# A nanobody against the sulfur carrier subunit of molybdopterin synthase

The surface in question belongs to the sulfur carrier subunit of molybdopterin synthase from Nesterenkonia. It is a patch of β-strands bordered by loops, one of them near the C-terminus, and it mixes aliphatic, aromatic and charged side chains.

Target sequence: MSEHETRAVTVRLYAAAAEAAGTHELTVAVDQHPLPLTQLLEELSGRSRELARVCGQSSCLVNGTRTRAEAGTVRPGDIVDVLPPFAGG

Starting nanobody: QVQLVESGGGLVQAGGSLRLSCAASGITSSIDYNGWYRQAPGKERELVAGILVFDGRTYYADSVKGRFTISRDNAKNTVYLQMNSLKPEDTAVYYCAALLFTYDGEDYWGQGTQVTVSS

This is the structural model for those sequences.
Amino acid sequence: MSEHETRAVTVRLYAAAAEAAGTHELTVAVDQHPLPLTQLLEELSGRSRELARVCGQSSCLVNGTRTRAEAGTVRPGDIVDVLPPFAGG
Amino acid sequence: QVQLVESGGGLVQAGGSLRLSCAASGITSSIDYNGWYRQAPGKERELVAGILVFDGRTYYADSVKGRFTISRDNAKNTVYLQMNSLKPEDTAVYYCAALLFTYDGEDYWGQGTQVTVSS
């Protein structure tokens, strides 16, 4: 099986994170894995000050599982959702 | 209080289908995400499928892609898992979850429903 052809994590961005990044989806190369989720978020934060601010306030899902940045890791092929706080109703 | 009640589990022969339901009650805030998880004896709980409520985006574990479909009826606050082409390795207790991405980030879990797939 050719499972090594993807050396990246897909990041899906929502609300203020998507606005700050100018896209709802982007790809982050993962040359060494598992990659700490904090390092993935640092890479995103380096793209703009606004994205850095929003990422600092956001919850993350890794492959659909809520994952705390300081405890999580990612691997090639993973999907990360970056979810700023939503107003409750 | 929020309560999640799973239903639809049971015994089915390999190749068969089941549809799981998870009804949420006691909701005072909007659910942001629903997931179906499963745990087989001696194994860790794993995510099977997830759905983001506000835009309907989904996630599926590789082992179930093309066979399972998650969906949600927003009016009924109910999430479903359609399981087709079932295999013995799908045997597990299936749990539904509801996550709220509000200020304090709340997670709710059902009690589980057994799915057993026989050859």

Nothing here comes from laboratory measurement: both the structures and the effects of mutations are computed. Numbering runs sequentially along each chain, without an antibody scheme. All mutations are in the binder, and each variant is built on and compared with the baseline, the best design so far.

## Y59W and F101Y

The first variant enlarges Y59 in CDR2 and adds a hydroxyl to F101 in CDR3. The starting nanobody cannot be placed reliably on the target, so neither residue has known partners. The pair is predicted to bind worse. The placement stays uncertain, and the loss cannot be assigned to either mutation.

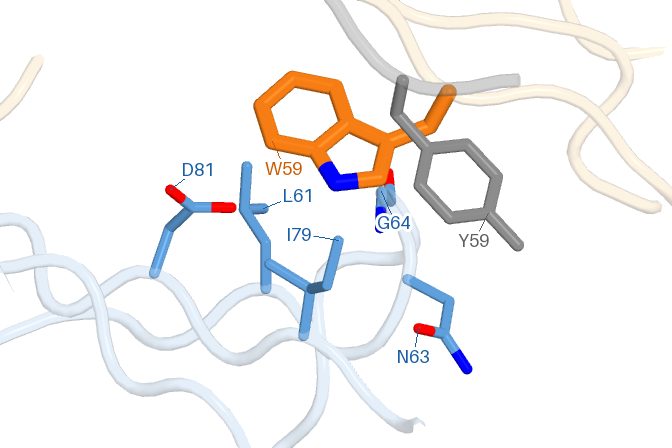
Y59W near target L61, N63, G64, I79 and D81, with the old side chain in gray, the new one in orange and target residues in blue. Here and below, any dashes link polar atoms that lie close in one sampled model; some don't hold up in repeat predictions, and the text doesn't count them.

## F101W

F101, still without defined contacts, takes a larger ring. This variant is also predicted to bind worse. Added aromatic surface does not settle the complex, and there are no dependable contacts to explain why.

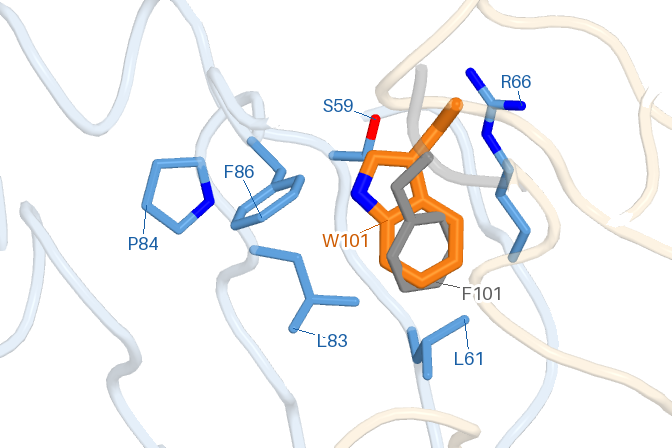
F101W beside target S59, L61, R66, L83, P84 and F86.

## Y33I

In CDR1, Y33, whose partners are likewise unknown, becomes a branched aliphatic residue. Predicted binding is worse, and the orientation remains unresolved. The ring or its hydroxyl may supply something that isoleucine cannot.

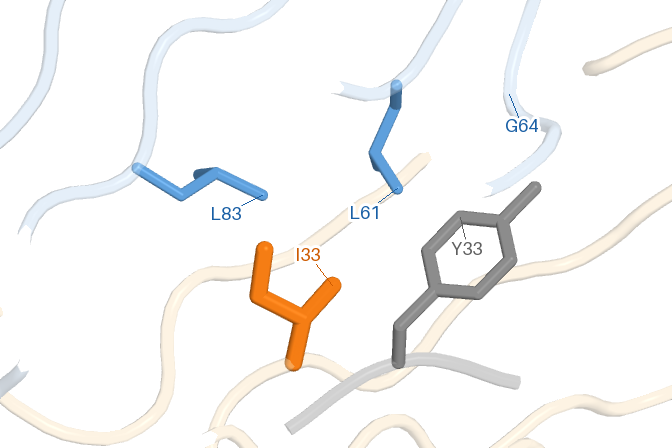
Y33I with target L61, G64 and L83.

## L100T

L100 in CDR3, which has no established contact, gives way to the smaller, polar threonine. The variant is predicted to bind better and becomes the baseline. A defined complex now emerges, with T100 hydrogen bonding to the target's R66. That bond uses the binder's backbone, so the side chain probably helps indirectly, perhaps because β-branching favors a suitable loop shape.

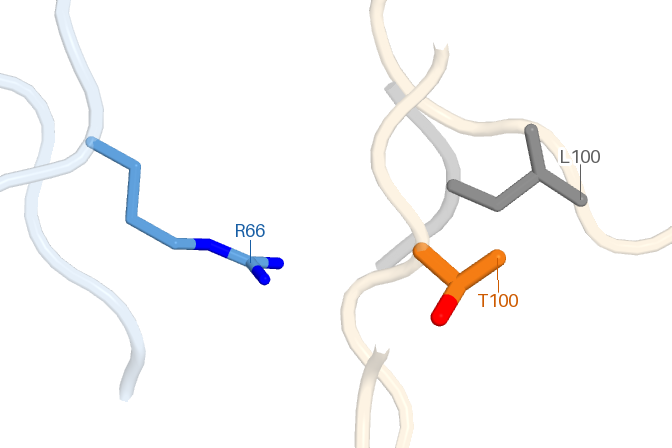
L100T and the target's R66.

## Y59T

In the new baseline, the binder's Y59 lies against target L61, G64 and D81 and hydrogen bonds to D81. With threonine there, the design is predicted to bind worse, and its placement becomes doubtful. Threonine keeps a hydroxyl but probably cannot reach the same partners in this arrangement.

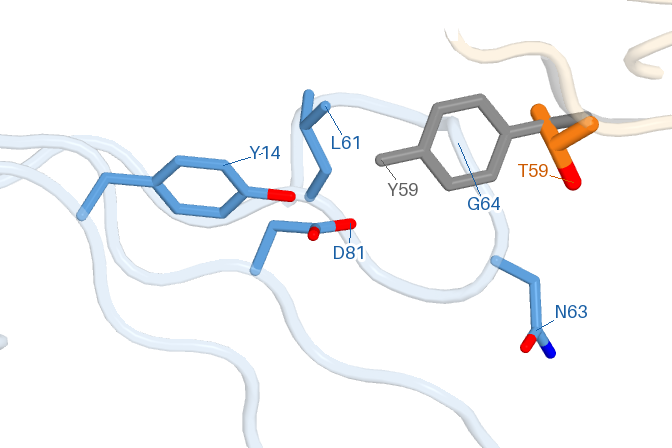
Y59T, with the variant laid onto the earlier pose, near target Y14, L61, N63, G64 and D81.

## Y33N

The binder's Y33 rests on target L61 and G64 and hydrogen bonds to the G64 backbone. The asparagine variant is predicted to bind far worse, with no trustworthy orientation. Since isoleucine also fell short, the position seems to need tyrosine's combination of length, flat surface and polar tip.

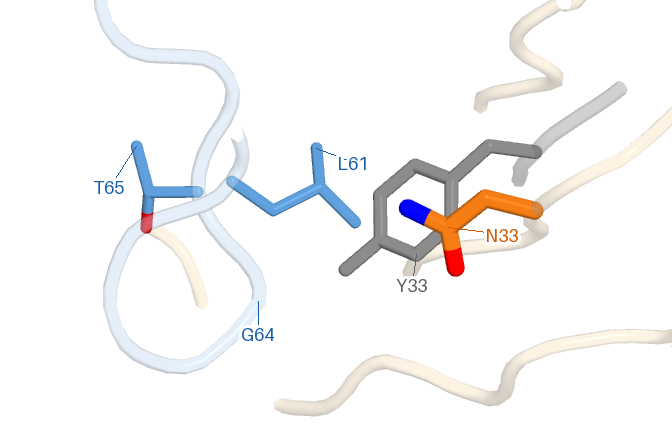
Y33N alongside target L61, G64 and T65.

## R57N

R57 in CDR2 hydrogen bonds to target Y14 and presses against target R12, bringing two positive charges together. Changing it to asparagine leaves the design predicted to bind worse, without a settled complex. The repulsion is gone, but the short side chain probably gives up useful contact too.

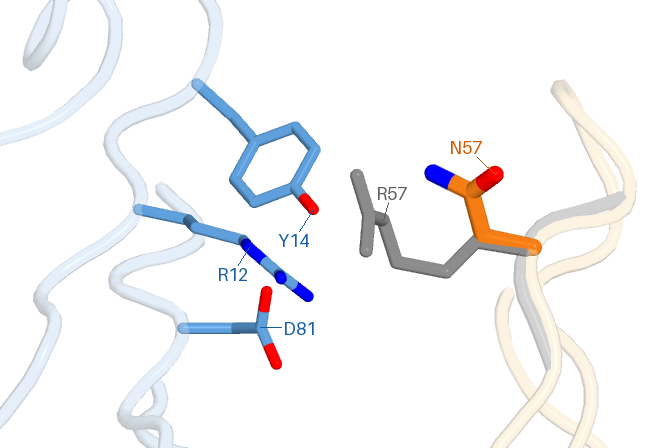
R57N, with the variant laid onto the earlier pose, near target R12, Y14 and D81.

## D32Y and R57K

D32 in CDR1, which only grazes target F86, becomes tyrosine, while R57, next to target R12 and Y14, becomes lysine. Predicted binding is far worse, and the model no longer places the binder reliably. Lysine keeps the like charge while losing arginine's flat guanidinium group, but the new tyrosine could equally be responsible.

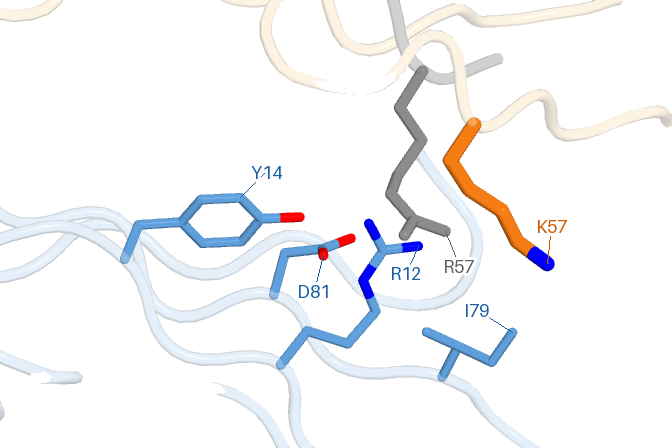
R57K with target R12, Y14, I79 and D81.

## F101W and Y103F

Two CDR3 rings change together. F101 nestles among target S59, L61, R66, L83 and F86, and Y103 leans on target P85. The double mutant is predicted to bind far worse and has no clear docking position. Tryptophan may be too large for the site, consistent with its earlier result, although the lost hydroxyl at 103 may contribute.

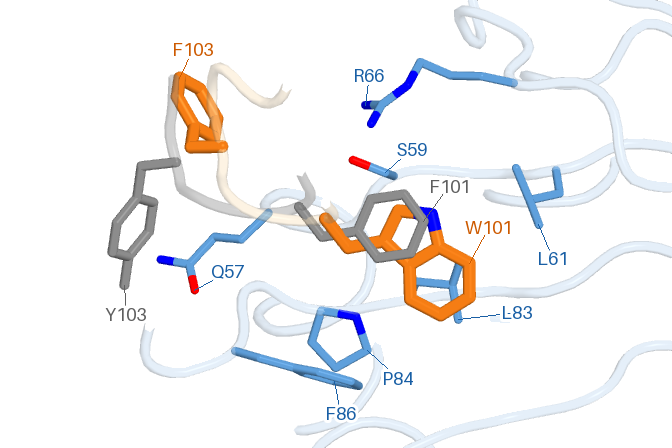
F101W and Y103F near target Q57, S59, L61, R66, L83, P84 and F86.

## F101P

Proline replaces F101 in that same largely nonpolar site. This design, too, is predicted to bind far worse, and the defined complex disappears. Proline removes the aromatic surface and constrains the backbone beside T100, either of which could unseat the loop.

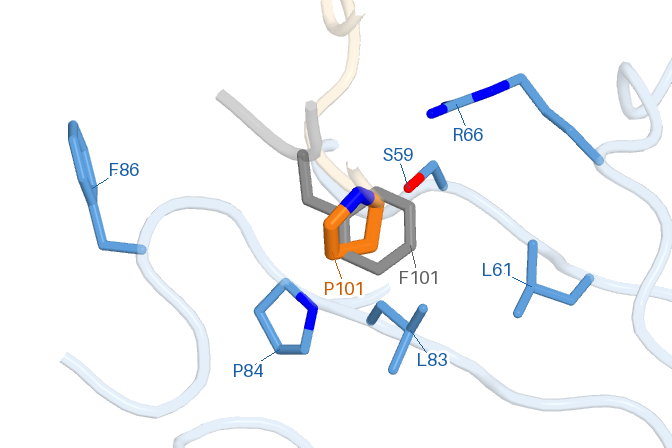
F101P among target S59, L61, R66, L83, P84 and F86.

## R57Y

R57, with its hydrogen bond to target Y14 and its like-charge contact with target R12, now becomes tyrosine. The result is predicted to bind better and takes over as the baseline. Y57 lies against target R12 and I79, and the binder's D55 gains a salt bridge to R12, though its F101 loses touch with target S59. A neutral ring plausibly relieves the repulsion while preserving bulk, which asparagine could not do.

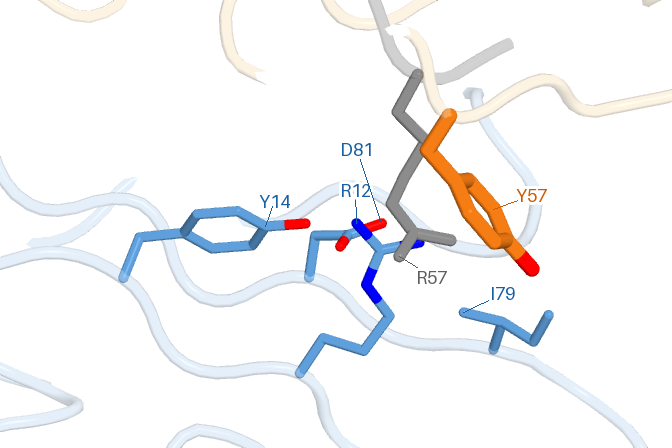
R57Y beside target R12, Y14, I79 and D81.

## Y103R and G105L

Both mutations fall in CDR3, where Y103 contacts target P85 and G105 sits at the fringe of target R66. Together they are predicted to bind worse. R103 merely brushes target F86, and L105 makes glancing contact with target S59 and R66. The binder's Y59 gains target I79, but this apparently does not repay the lost contact between ring and proline.

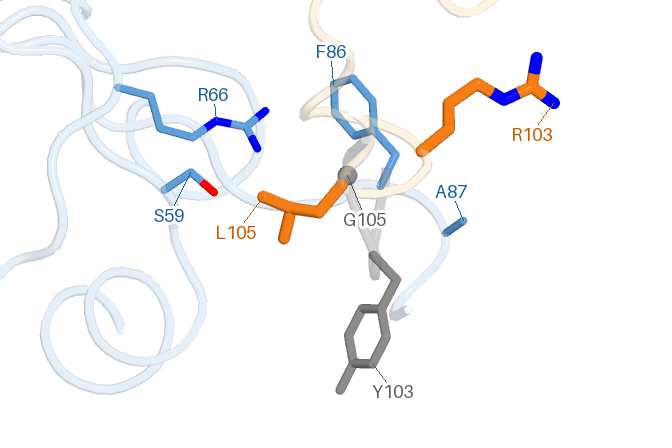
Y103R and G105L, with the old binder laid onto the new pose, near target S59, R66, F86 and A87.

## Y57A and L99Y

Y57, which covers target R12 and I79, shrinks to alanine, while L99 in CDR3, which touches target R66, grows to tyrosine. The variant is predicted to bind far worse, and its orientation is uncertain. Lost surface at 57 and crowding at 99 are both plausible and cannot be separated.

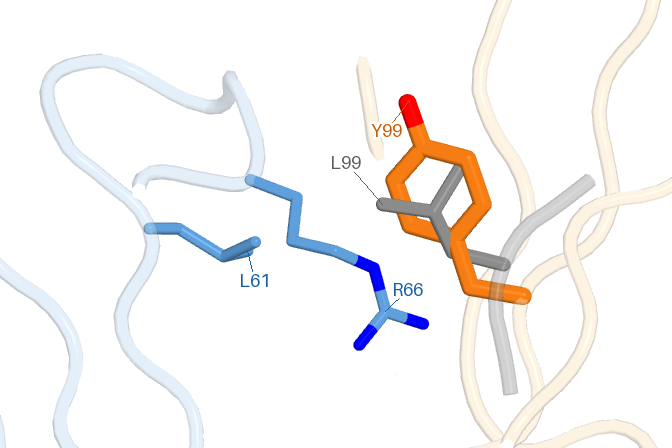
L99Y with target L61 and R66.

## G105L

Here G105, in marginal contact with target R66, becomes leucine with no accompanying change. The design is predicted to bind far worse and cannot be positioned with confidence. In this arrangement, the loop may lack room for a side chain or depend on glycine's flexibility.

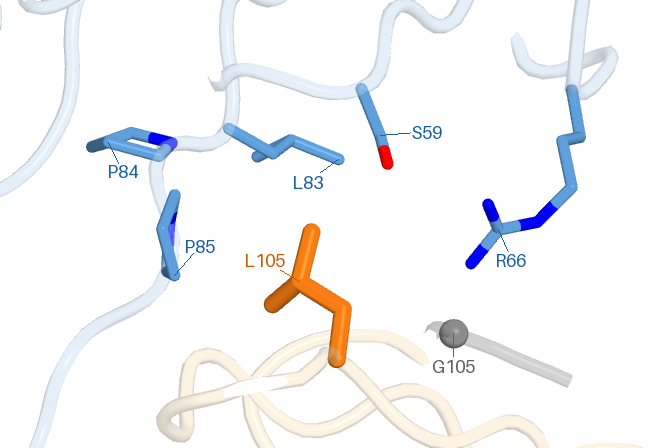
G105L near target S59, R66, L83, P84 and P85.

## Y59T and G105L

This variant combines two mutations already seen. In the baseline, the binder's Y59 contacts target N63 and G64 and hydrogen bonds to target D81, while G105 skims target R66. The combination is predicted to bind far better and becomes the baseline.

The binder shifts on the target. T59 now touches target R12 and Y14 and hydrogen bonds to Y14, while L105 lies along R66. The binder's Y33 leaves target G64 and gains L83, and framework Y37 takes up G64. Contact with target Y14 passes from the binder's F54 to its Y57.

Each mutation was unfavorable alone, G105L on this same baseline and Y59T on an earlier one, so neither can take the credit. Probably the smaller residue at 59 and the larger one at 105 together suit a different seating of the binder.

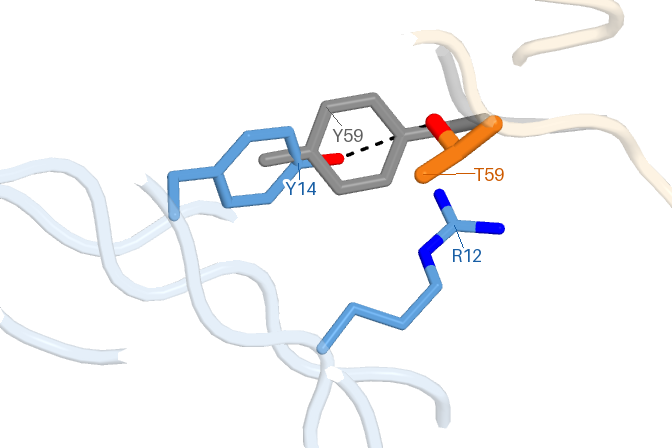
Y59T, with the old binder laid onto the new pose, beside target R12 and Y14.

## E106W

E106 in CDR3 hydrogen bonds to target R66 through its backbone. With tryptophan in its place, predicted binding is worse. The backbone bond survives and the binder's D107 gains contact with R66, so the contacts do not explain the decline. Removing a negative charge near the arginine is one possible cost.

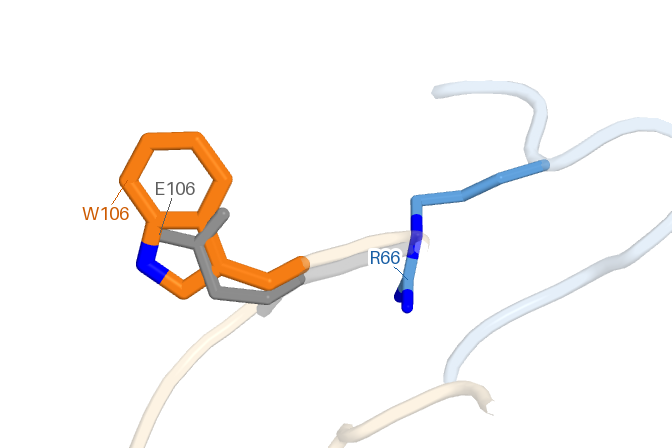
E106W and the target's R66.

## F54V and D55I

Two CDR2 neighbors become aliphatic: F54, which rests against target F86, and D55, which only just reaches target A15. The pair is predicted to bind far worse. V54 has no persistent partner, and I55 just brushes target Y14. The binder's L47 and L52 gain target N63 and L83, respectively, but its Y33 loses L83 and its T59 loses Y14 altogether. Loss of the aromatic pairing is a likely cause, though neither mutation is isolated.

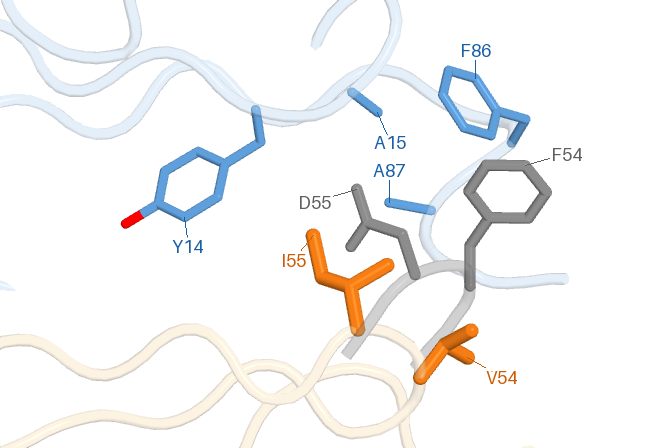
F54V and D55I near target Y14, A15, F86 and A87.

## Y57E

Y57, now lying against target Y14 and H24, becomes glutamate. This variant is predicted to bind far worse. E57 keeps contact with Y14 but loses H24, and it forms no salt bridge with target R12. The binder's T59 moves its hydrogen bond from Y14 to R12 and loses its snug fit against that arginine, while the binder's K65 brings a like charge close to R12. The position appears to reward a broad neutral ring over charge of either sign.

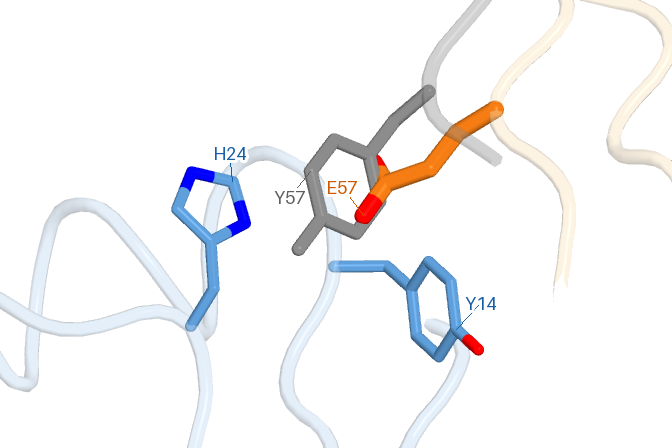
Y57E with target Y14 and H24.

## The resulting design

The best design carries R57Y, Y59T, L100T and G105L. It is predicted to bind far better than the starting nanobody, with a confidently modelled interface.

Final sequence: QVQLVESGGGLVQAGGSLRLSCAASGITSSIDYNGWYRQAPGKERELVAGILVFDGYTTYADSVKGRFTISRDNAKNTVYLQMNSLKPEDTAVYYCAALTFTYDLEDYWGQGTQVTVSS

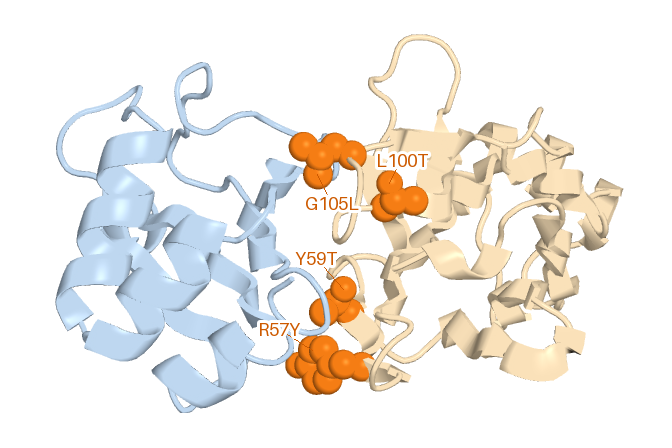
The whole final complex, with the target in pale blue, the binder in pale orange and side chains that differ from the start as orange spheres.

## What this target asks of a binder

Around target Y14 and R12, the predictions favor a neutral aromatic ring at binder position 57 and, when paired with L105, a small hydroxyl-bearing threonine at 59. The binder's L52 adds cover for Y14, and the backbone of its Y60 hydrogen bonds to R12.

The nonpolar stretch of target L61, L83 and P84 to F86 is best met in these models by tyrosine at binder position 33 and phenylalanine at 54 and 101. The binder's L99 covers L61, and its T102 contacts P85 and hydrogen bonds to the F86 backbone. Framework Y37 and L47 close over target G64.

Target R66 is held by CDR3, through backbone hydrogen bonds from T100 and E106, nonpolar contact from L105 and a salt bridge from D107. The predictions favor threonine over leucine at 100 and glutamate over tryptophan at 106.

They argue against short or charged residues at binder position 57, isoleucine or asparagine at 33, tryptophan or proline at 101, and making 54 and 55 aliphatic together. They also favor keeping T59 and L105 as a pair, since each was predicted to weaken binding when introduced alone.